The binder covers a surface of the bacterial hydrogenase maturation factor HypA where a helix lies alongside an exposed β-strand, with hydrophobic side chains between them and acidic residues at either end of the strand. All structures and binding outcomes here come from a structure prediction model, not from measurement.

Target sequence: MHEFSIADAIVRATQEVVQTNGGGKVNQIHLRIGELRQVVPDALLFAFDILKQDTPLSEASLQWETVPAQVRCKVCGNEYRPKDVFWECPSCGAMGAEVVAGEELEIVAITLMEGSDGD

Starting binder: GPDDRYAVGIPERKRPDGSRPEKTFHVQREIKSAREALAVVLEAERNDPAIRGEVLVFNLDEGWRVVRLEELRRLAQ

Backbone model:
């Protein structure tokens, strides 16, 4: 499942952060996910909830913002939001564009709860 | 390698509930070389000496592997 591979990558990267930090429990992970990734929200959360068990992330929440798709016409340079798979330019009618935004899969922030001050 | 994509996690400490500190790594992205990543690290440490030694570097082409500063300096040469 596509969402399990994404969740697995996030959990593994975050566990490495915890290890490098010298421990801690993860409170929150914030992502940016591009619209063109076609992530199903409930599937991603389900996968994350399974994969975080028995890790420093076990009580962590996963949140993200969705980045809208944006493309640039290869003929006239107009930037627009694609409405179909053909990416027909609304300005000049040409087909064919390059992706400007919408393919993101990025960690934006990771919040850890540090341990007590020792005593 | 030297021309891989990187991200840099810059830590900030807060006490949002007043009793237990939180440490948030804010991740700067769109870094296109080890040299650029090192520049971001050094700028962050210059701006806030309290975070020296705590800035994280990730290699995005290697599955977000954490890159040690010694390795980053070598790659940035």
């Amino acid at each position: 499942m596509h969402e399990f591979s994404i969740a697995d990558a996030i959990v593994r990267a975050t566990q490495e952060v915890v290890q490098t930090n010298g421990g801690g429990k993860v409170n929150q992970i914030h992502l940016r996910i591009g619209e063109l990734r076609q992530v199903v929200p409930d599937a991603l959360l389900f996968a994350f909830d399974i994969l975080k068990q028995d890790t420093p992330l076990s009580e962590a929440s996963l949140q993200w913002e969705t980045v809208p798709a944006q493309v640039r016409c290869k003929v006239c340079g107009n930037e627009y939001r694609p409405k179909d798979v053909f990416w027909e330019c609304p300005s000049c009618g040409a087909m064919g564009a390059e992706v400007v935004a919408g393919e993101e899969l990025e960690i934006v922030a990771i919040t850890l709860m540090e341990g007590s001050d020792g005593d | 390698g030297p021309d891989d994509r990187y991200a840099v996690g810059i830590p900030e400490r807060k006490r949002p509930d007043g009793s237990r500190p939180e440490k948030t790594f804010h991740v700067q992205r769109e870094i296109k070389s080890a040299r650029e990543a090192l520049a971001v690290v050094l700028e962050a440490e210059r701006n806030d000496p309290a975070i020296r030694g705590e800035v994280l570097v990730f290699n995005l082409d290697e599955g977000w592997r954490v890159v040690r500063l010694e390795e980053l300096r070598r790659l940035a040469q």

The binder's second strand pairs with that target strand, Lys23, Phe25 and Val27 making backbone hydrogen bonds to target Leu112, Ile110 and Val108. Binder Leu56, Phe58, Trp64 and Val66 cover the helix. Each variant is built on, and compared with, the best design so far, the incumbent.

The first edit, R29E, is predicted to be strongly deleterious. Binder Arg29, in a loop, forms a salt bridge with target Glu106, though it also lies near target Arg32. Glutamate replaces that bridge with a like-charge pairing, and the distant bridge from binder Arg13 to target Glu114 also goes. Either loss may contribute.

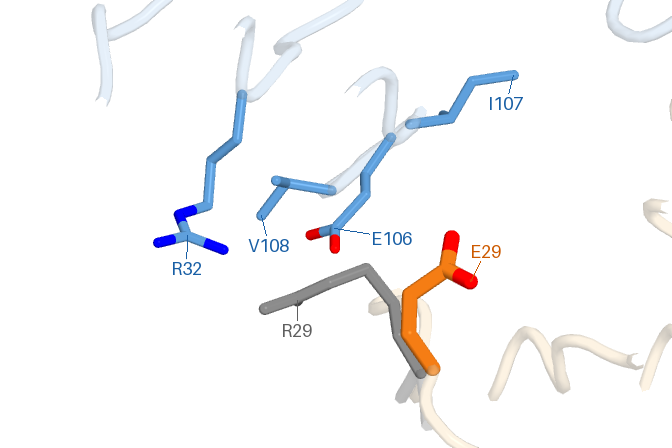
R29E beside target Arg32 and Glu106, with the old side chain gray, the new one orange and target residues blue. These views use one predicted model apiece and draw its polar contacts as dashes; the discussion ignores those that don't recur across predictions.

With R13N/K23D/F58V, the modelled interaction gets much weaker, and the binder can no longer be placed reliably. The edits remove both salt bridges to target Glu114, put an acid in place of one partner, and shrink a side chain resting on target Val17. Their effects cannot be separated.

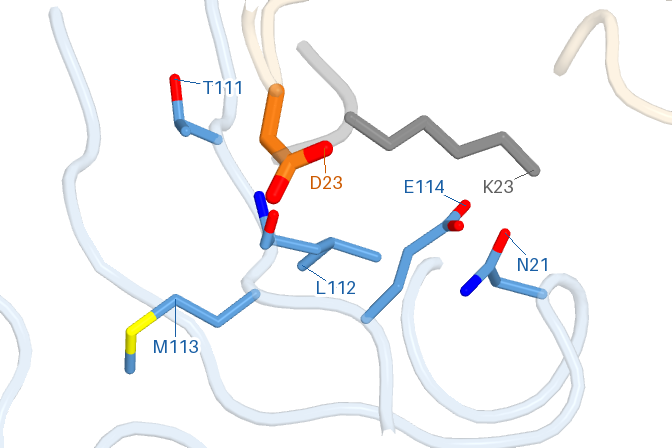
K23D near target Asn21 and Glu114, with the variant laid onto the incumbent's pose.

R20L is far inferior by the score. Neither residue at this binder loop position holds a steady target contact, so the cause is unclear, although binder Arg13 again loses its bridge to target Glu114.

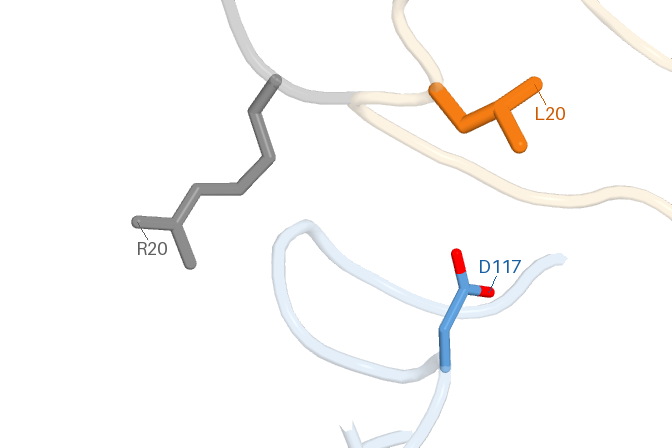
R20L near target Asp117, with the old binder laid onto the new pose.

P21K is predicted to be neutral. The loop keeps its backbone hydrogen bond to target Glu114, and lysine adds a salt bridge to target Asp117, perhaps too exposed to be worth much. The edit is not kept.

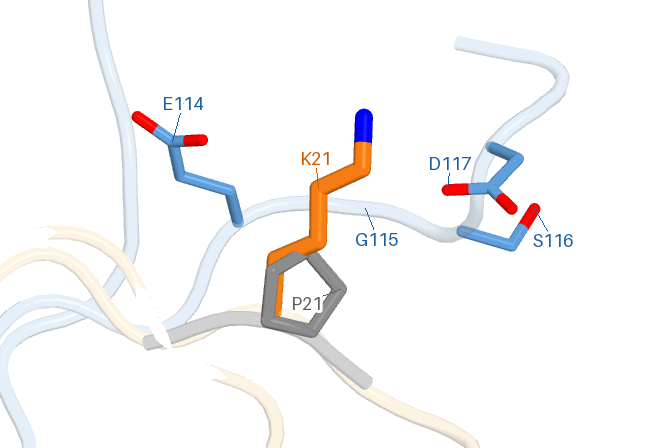
P21K with target Glu114 and Asp117.

The variant E22Q/L56T/V66F is expected to be a much weaker binder. Gln22 drops the hydrogen bond to target Asn27, while Thr56 retains leucine's helix contacts. Phe66 loses valine's backbone hydrogen bond to target Glu16 and its contact with Thr20, possibly because the ring fits poorly. The binder's Arg13 bridge goes too, and no single edit can be blamed.

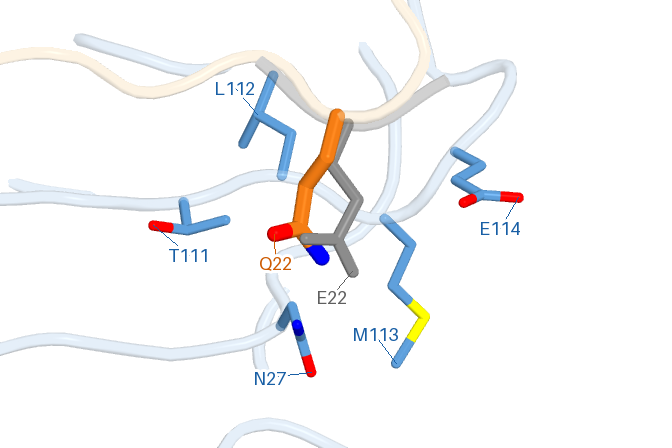
E22Q beside target Asn27 and Thr111.

H26Y leaves the modelled interaction about as strong as before and is set aside. On the pairing strand, histidine only grazes target Val108, and tyrosine merely extends that glancing contact to Ala109.

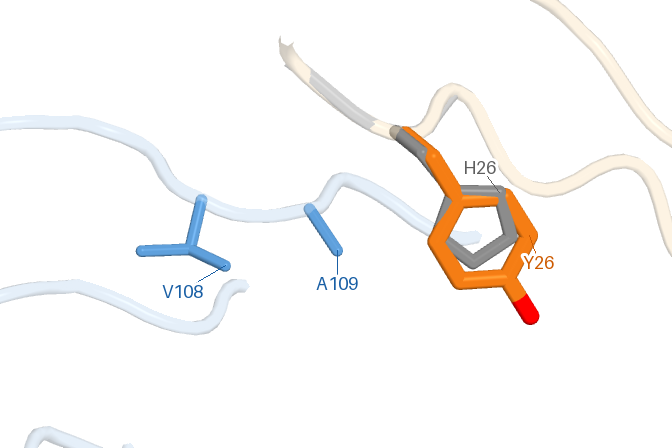
H26Y with target Val108 and Ala109.

R29T is superior by the score and becomes the incumbent. Threonine still lies against target Glu106, giving up the salt bridge but also the like-charge approach to target Arg32. Elsewhere, binder Pro21 settles against target Glu114. Arginine's attraction may have been offset by its repulsion, making a small neutral residue a good trade.

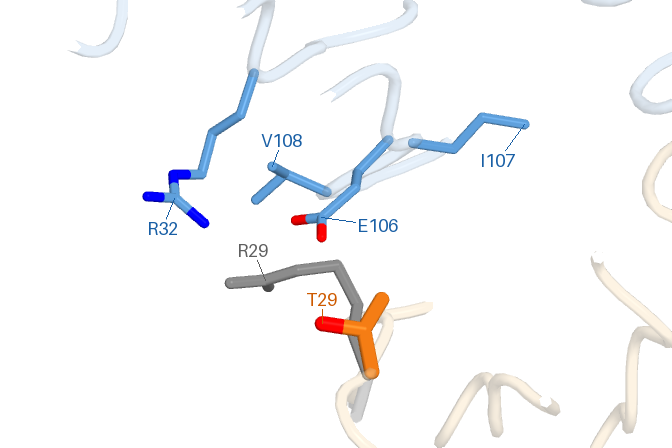
R29T beside target Arg32 and Glu106.

On this background, K23R/T24R/L56N is predicted to be highly deleterious. Arg24 loses threonine's hydrogen bond to target Thr111 and only skims the strand, while Asn56 brings a polar amide against target Val17. Arg23 and Asn56 find new hydrogen bonds, but the backbone bonds from binder Pro21 and Val66 disappear, suggesting that the sheet sits less well.

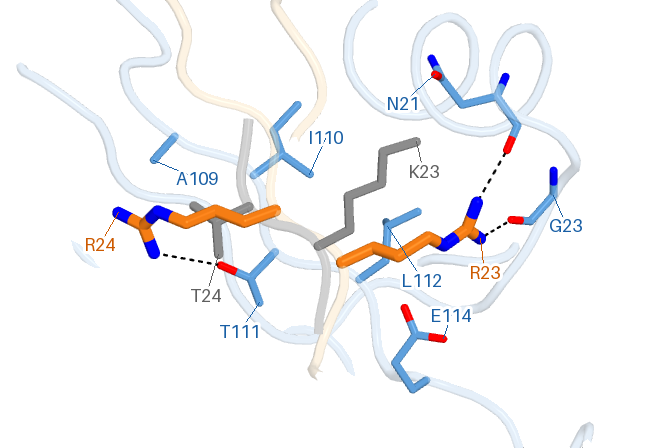
K23R/T24R with target Asn21, Thr111 and Leu112.

P21K, now alongside Thr29, is level with the incumbent by the score and is not kept. The backbone bond to target Glu114 survives while proline's packing there is lost, so the backbone appears to do the work.

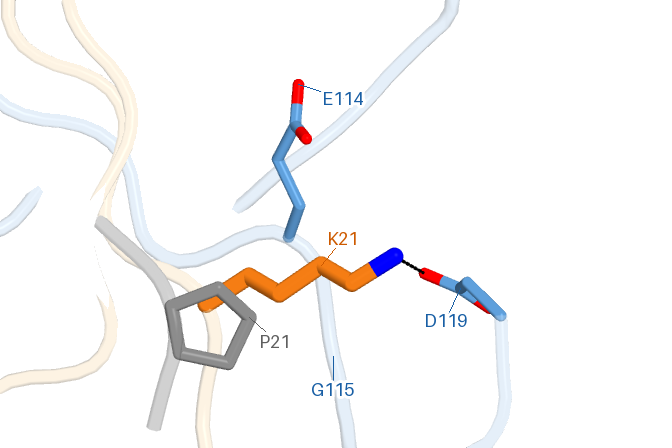
P21K near target Glu114 and Gly115.

P21K/T29E/E30P is expected to be a stronger binder, and all three edits are carried forward. Lys21 keeps the backbone bond. Glu29 brings a negative charge near target Glu106, while Pro30 removes one. Binder Trp64 gains contacts with target Ala9 and Ile10, and binder Phe58 with target Ile107.

P21K alone is neutral, and Glu29 fares badly in the starting design, so context evidently matters. Proline may ease the acidic crowding or stiffen the loop so that the sheet packs more closely, but no variant tests it alone.

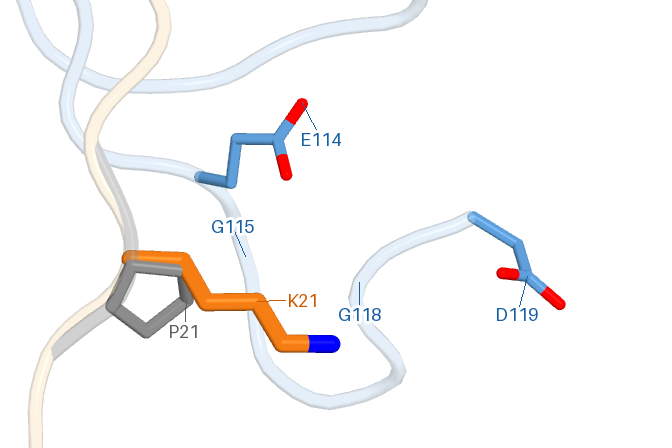
P21K near target Glu114, Gly118 and Asp119.

R20E/K21Y/K23F is far inferior by the score, and no dependable binding geometry emerges. In the incumbent, Arg20 leans on target Met113, and Lys23 hydrogen bonds to target Asn21. Stripping three positive charges from beside the target's acidic tail, while adding a negative one, is a plausible cause.

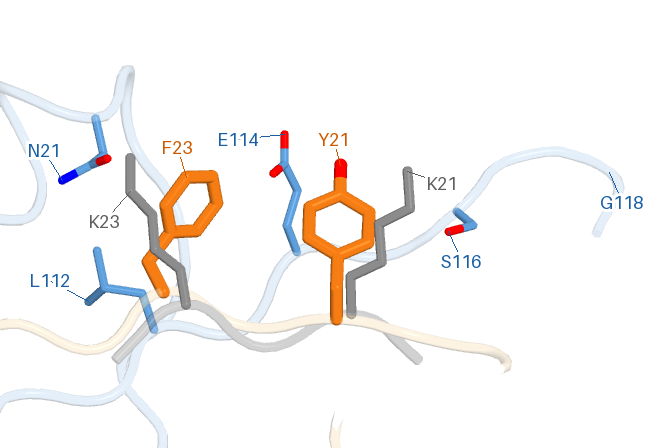
K21Y/K23F with target Asn21, Leu112 and Glu114.

The modelled interaction gets much weaker with V66R. Valine, on the binder's fourth strand, rests against target Glu16, Val17 and Thr20. Arginine gains a salt bridge to Glu16 and a hydrogen bond to Thr20, but loses the Val17 contact and the backbone bond to Glu16, and binder Arg13 loses its bridge. Close nonpolar packing seems worth more here than added polar contacts.

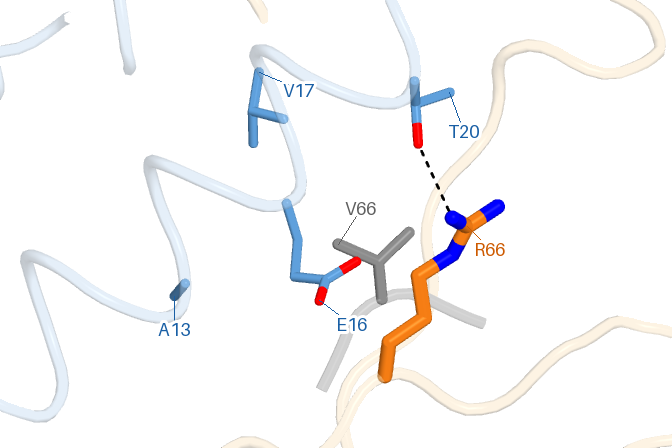
V66R against target Glu16, Val17 and Thr20.

H26V is predicted to be strongly deleterious. Both residues merely brush target Val108, so the local contacts do not explain it. Binder Glu29 loses its contact with target Glu106, which may reflect a shift at the end of the strand.

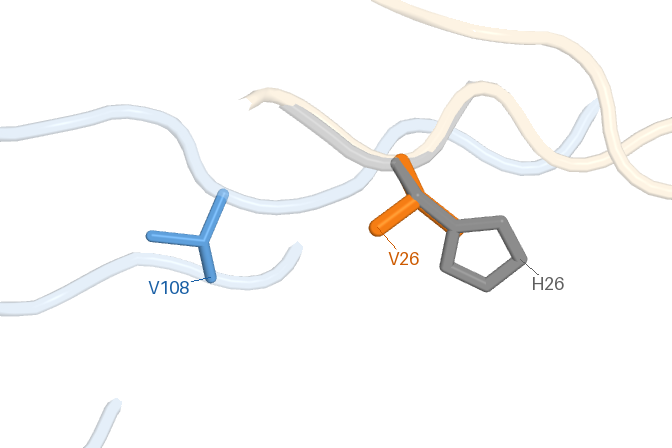
H26V beside target Val108.

R13K/E22L/K23A is expected to be a far weaker binder, and its placement on the target is uncertain. The edits alter the binder's salt-bridge partner for target Glu114 and remove the side chains that hydrogen bond to target Asn27 and Asn21. This polar cluster probably helps anchor the strand, though each member's share is unknown.

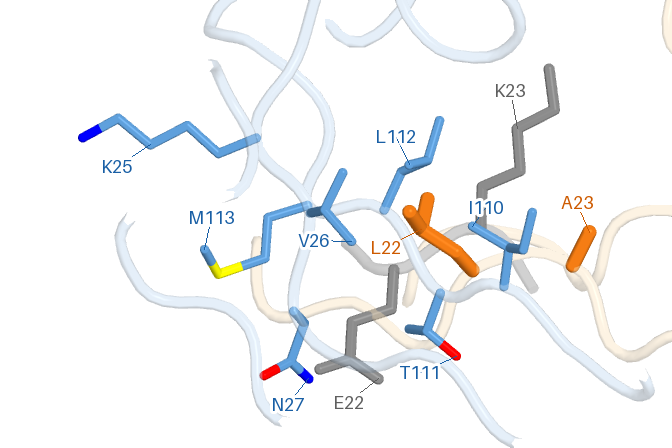
E22L/K23A near target Asn27, Thr111 and Leu112, with the variant laid onto the incumbent's pose.

By the score, W64Y is greatly inferior. Tryptophan, on the fourth strand, spans target Ala9, Ile10 and Ala13 on the helix and Leu105 and Ile107 on the strand. Tyrosine reaches only Ala13 and Ile107, and binder Phe58 also loses target Ile107. A single ring appears too small for this hydrophobic patch.

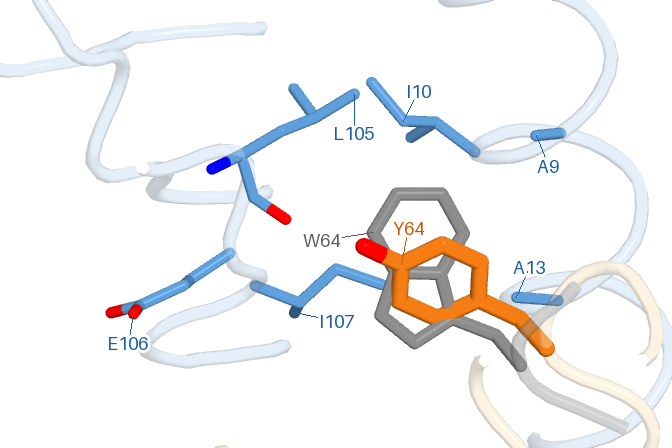
W64Y among target Ala9, Ile10, Ala13, Leu105 and Ile107.

K21N is predicted to be neutral, so Lys21 stays. Asparagine makes the same backbone bond to target Glu114 as lysine and proline, consistent with the side chain mattering little.

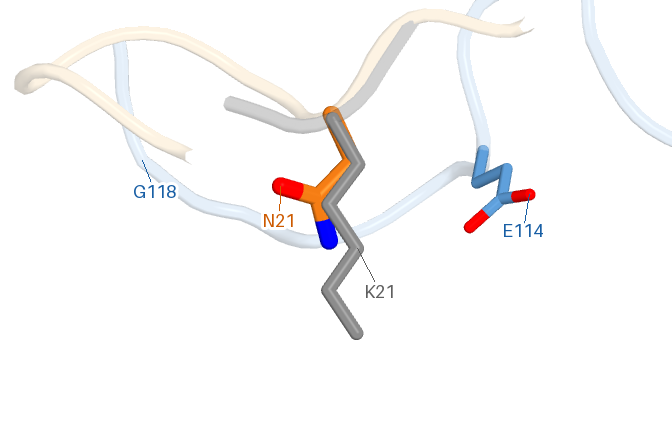
K21N with target Glu114 and Gly118.

With R20F/E22Y/W64F, the modelled interaction gets far weaker. Phe20 lets go of target Met113, and Tyr22 trades its hydrogen bond to target Asn27 for packing. Phe64 covers only target Ala13 and Ile107, echoing tyrosine, although the other edits may share the cost.

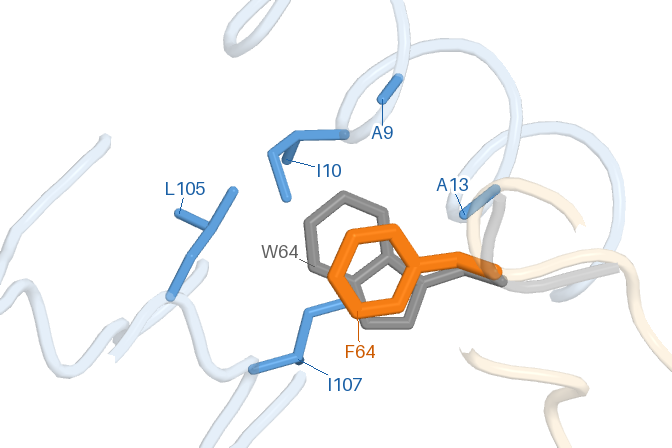
W64F among target Ala9, Ile10, Ala13, Leu105 and Ile107.

The best design overall carries P21K/R29E/E30P relative to the start, reached by way of R29T. It is expected to be a much stronger binder than the starting design, and its interface is modelled with confidence.

Final binder: GPDDRYAVGIPERKRPDGSRKEKTFHVQEPIKSAREALAVVLEAERNDPAIRGEVLVFNLDEGWRVVRLEELRRLAQ

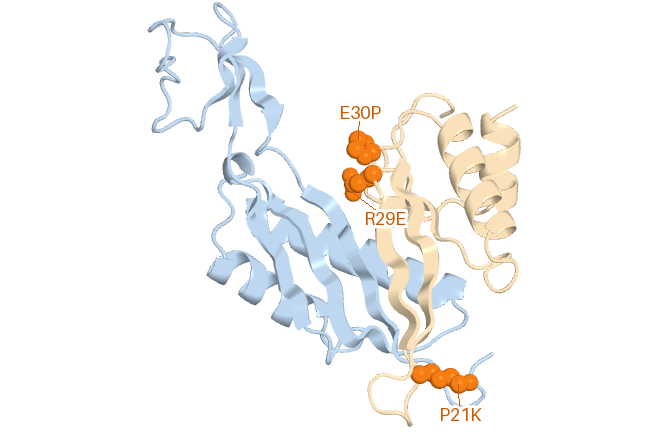
The whole final complex, with the target pale blue, the binder pale orange and the side chains of P21K/R29E/E30P as orange spheres.

The predictions favor a binder that pairs a strand with target Val108 to Glu114 and lays hydrophobic side chains over the adjoining helix. On the binder, that means a broad tryptophan at 64 and a compact valine at 66, supported by nonpolar Phe25, Val27, Leu56 and Phe58. They also favor keeping Arg13 and Arg20 near the target's acidic tail and hydrogen-bonding side chains at 22, 23 and 24, though most of that evidence comes from combined edits.

Binder position 21 accepts proline, lysine or asparagine, and 26 accepts histidine or tyrosine but not valine. Near target Glu106, the predictions favor binder Thr29, or Glu29 in the company of Pro30 and Lys21. They disfavor adjacent acids at 29 and 30, a smaller ring at 64, arginine at 66, and stripping positive charge from the region facing target Glu114.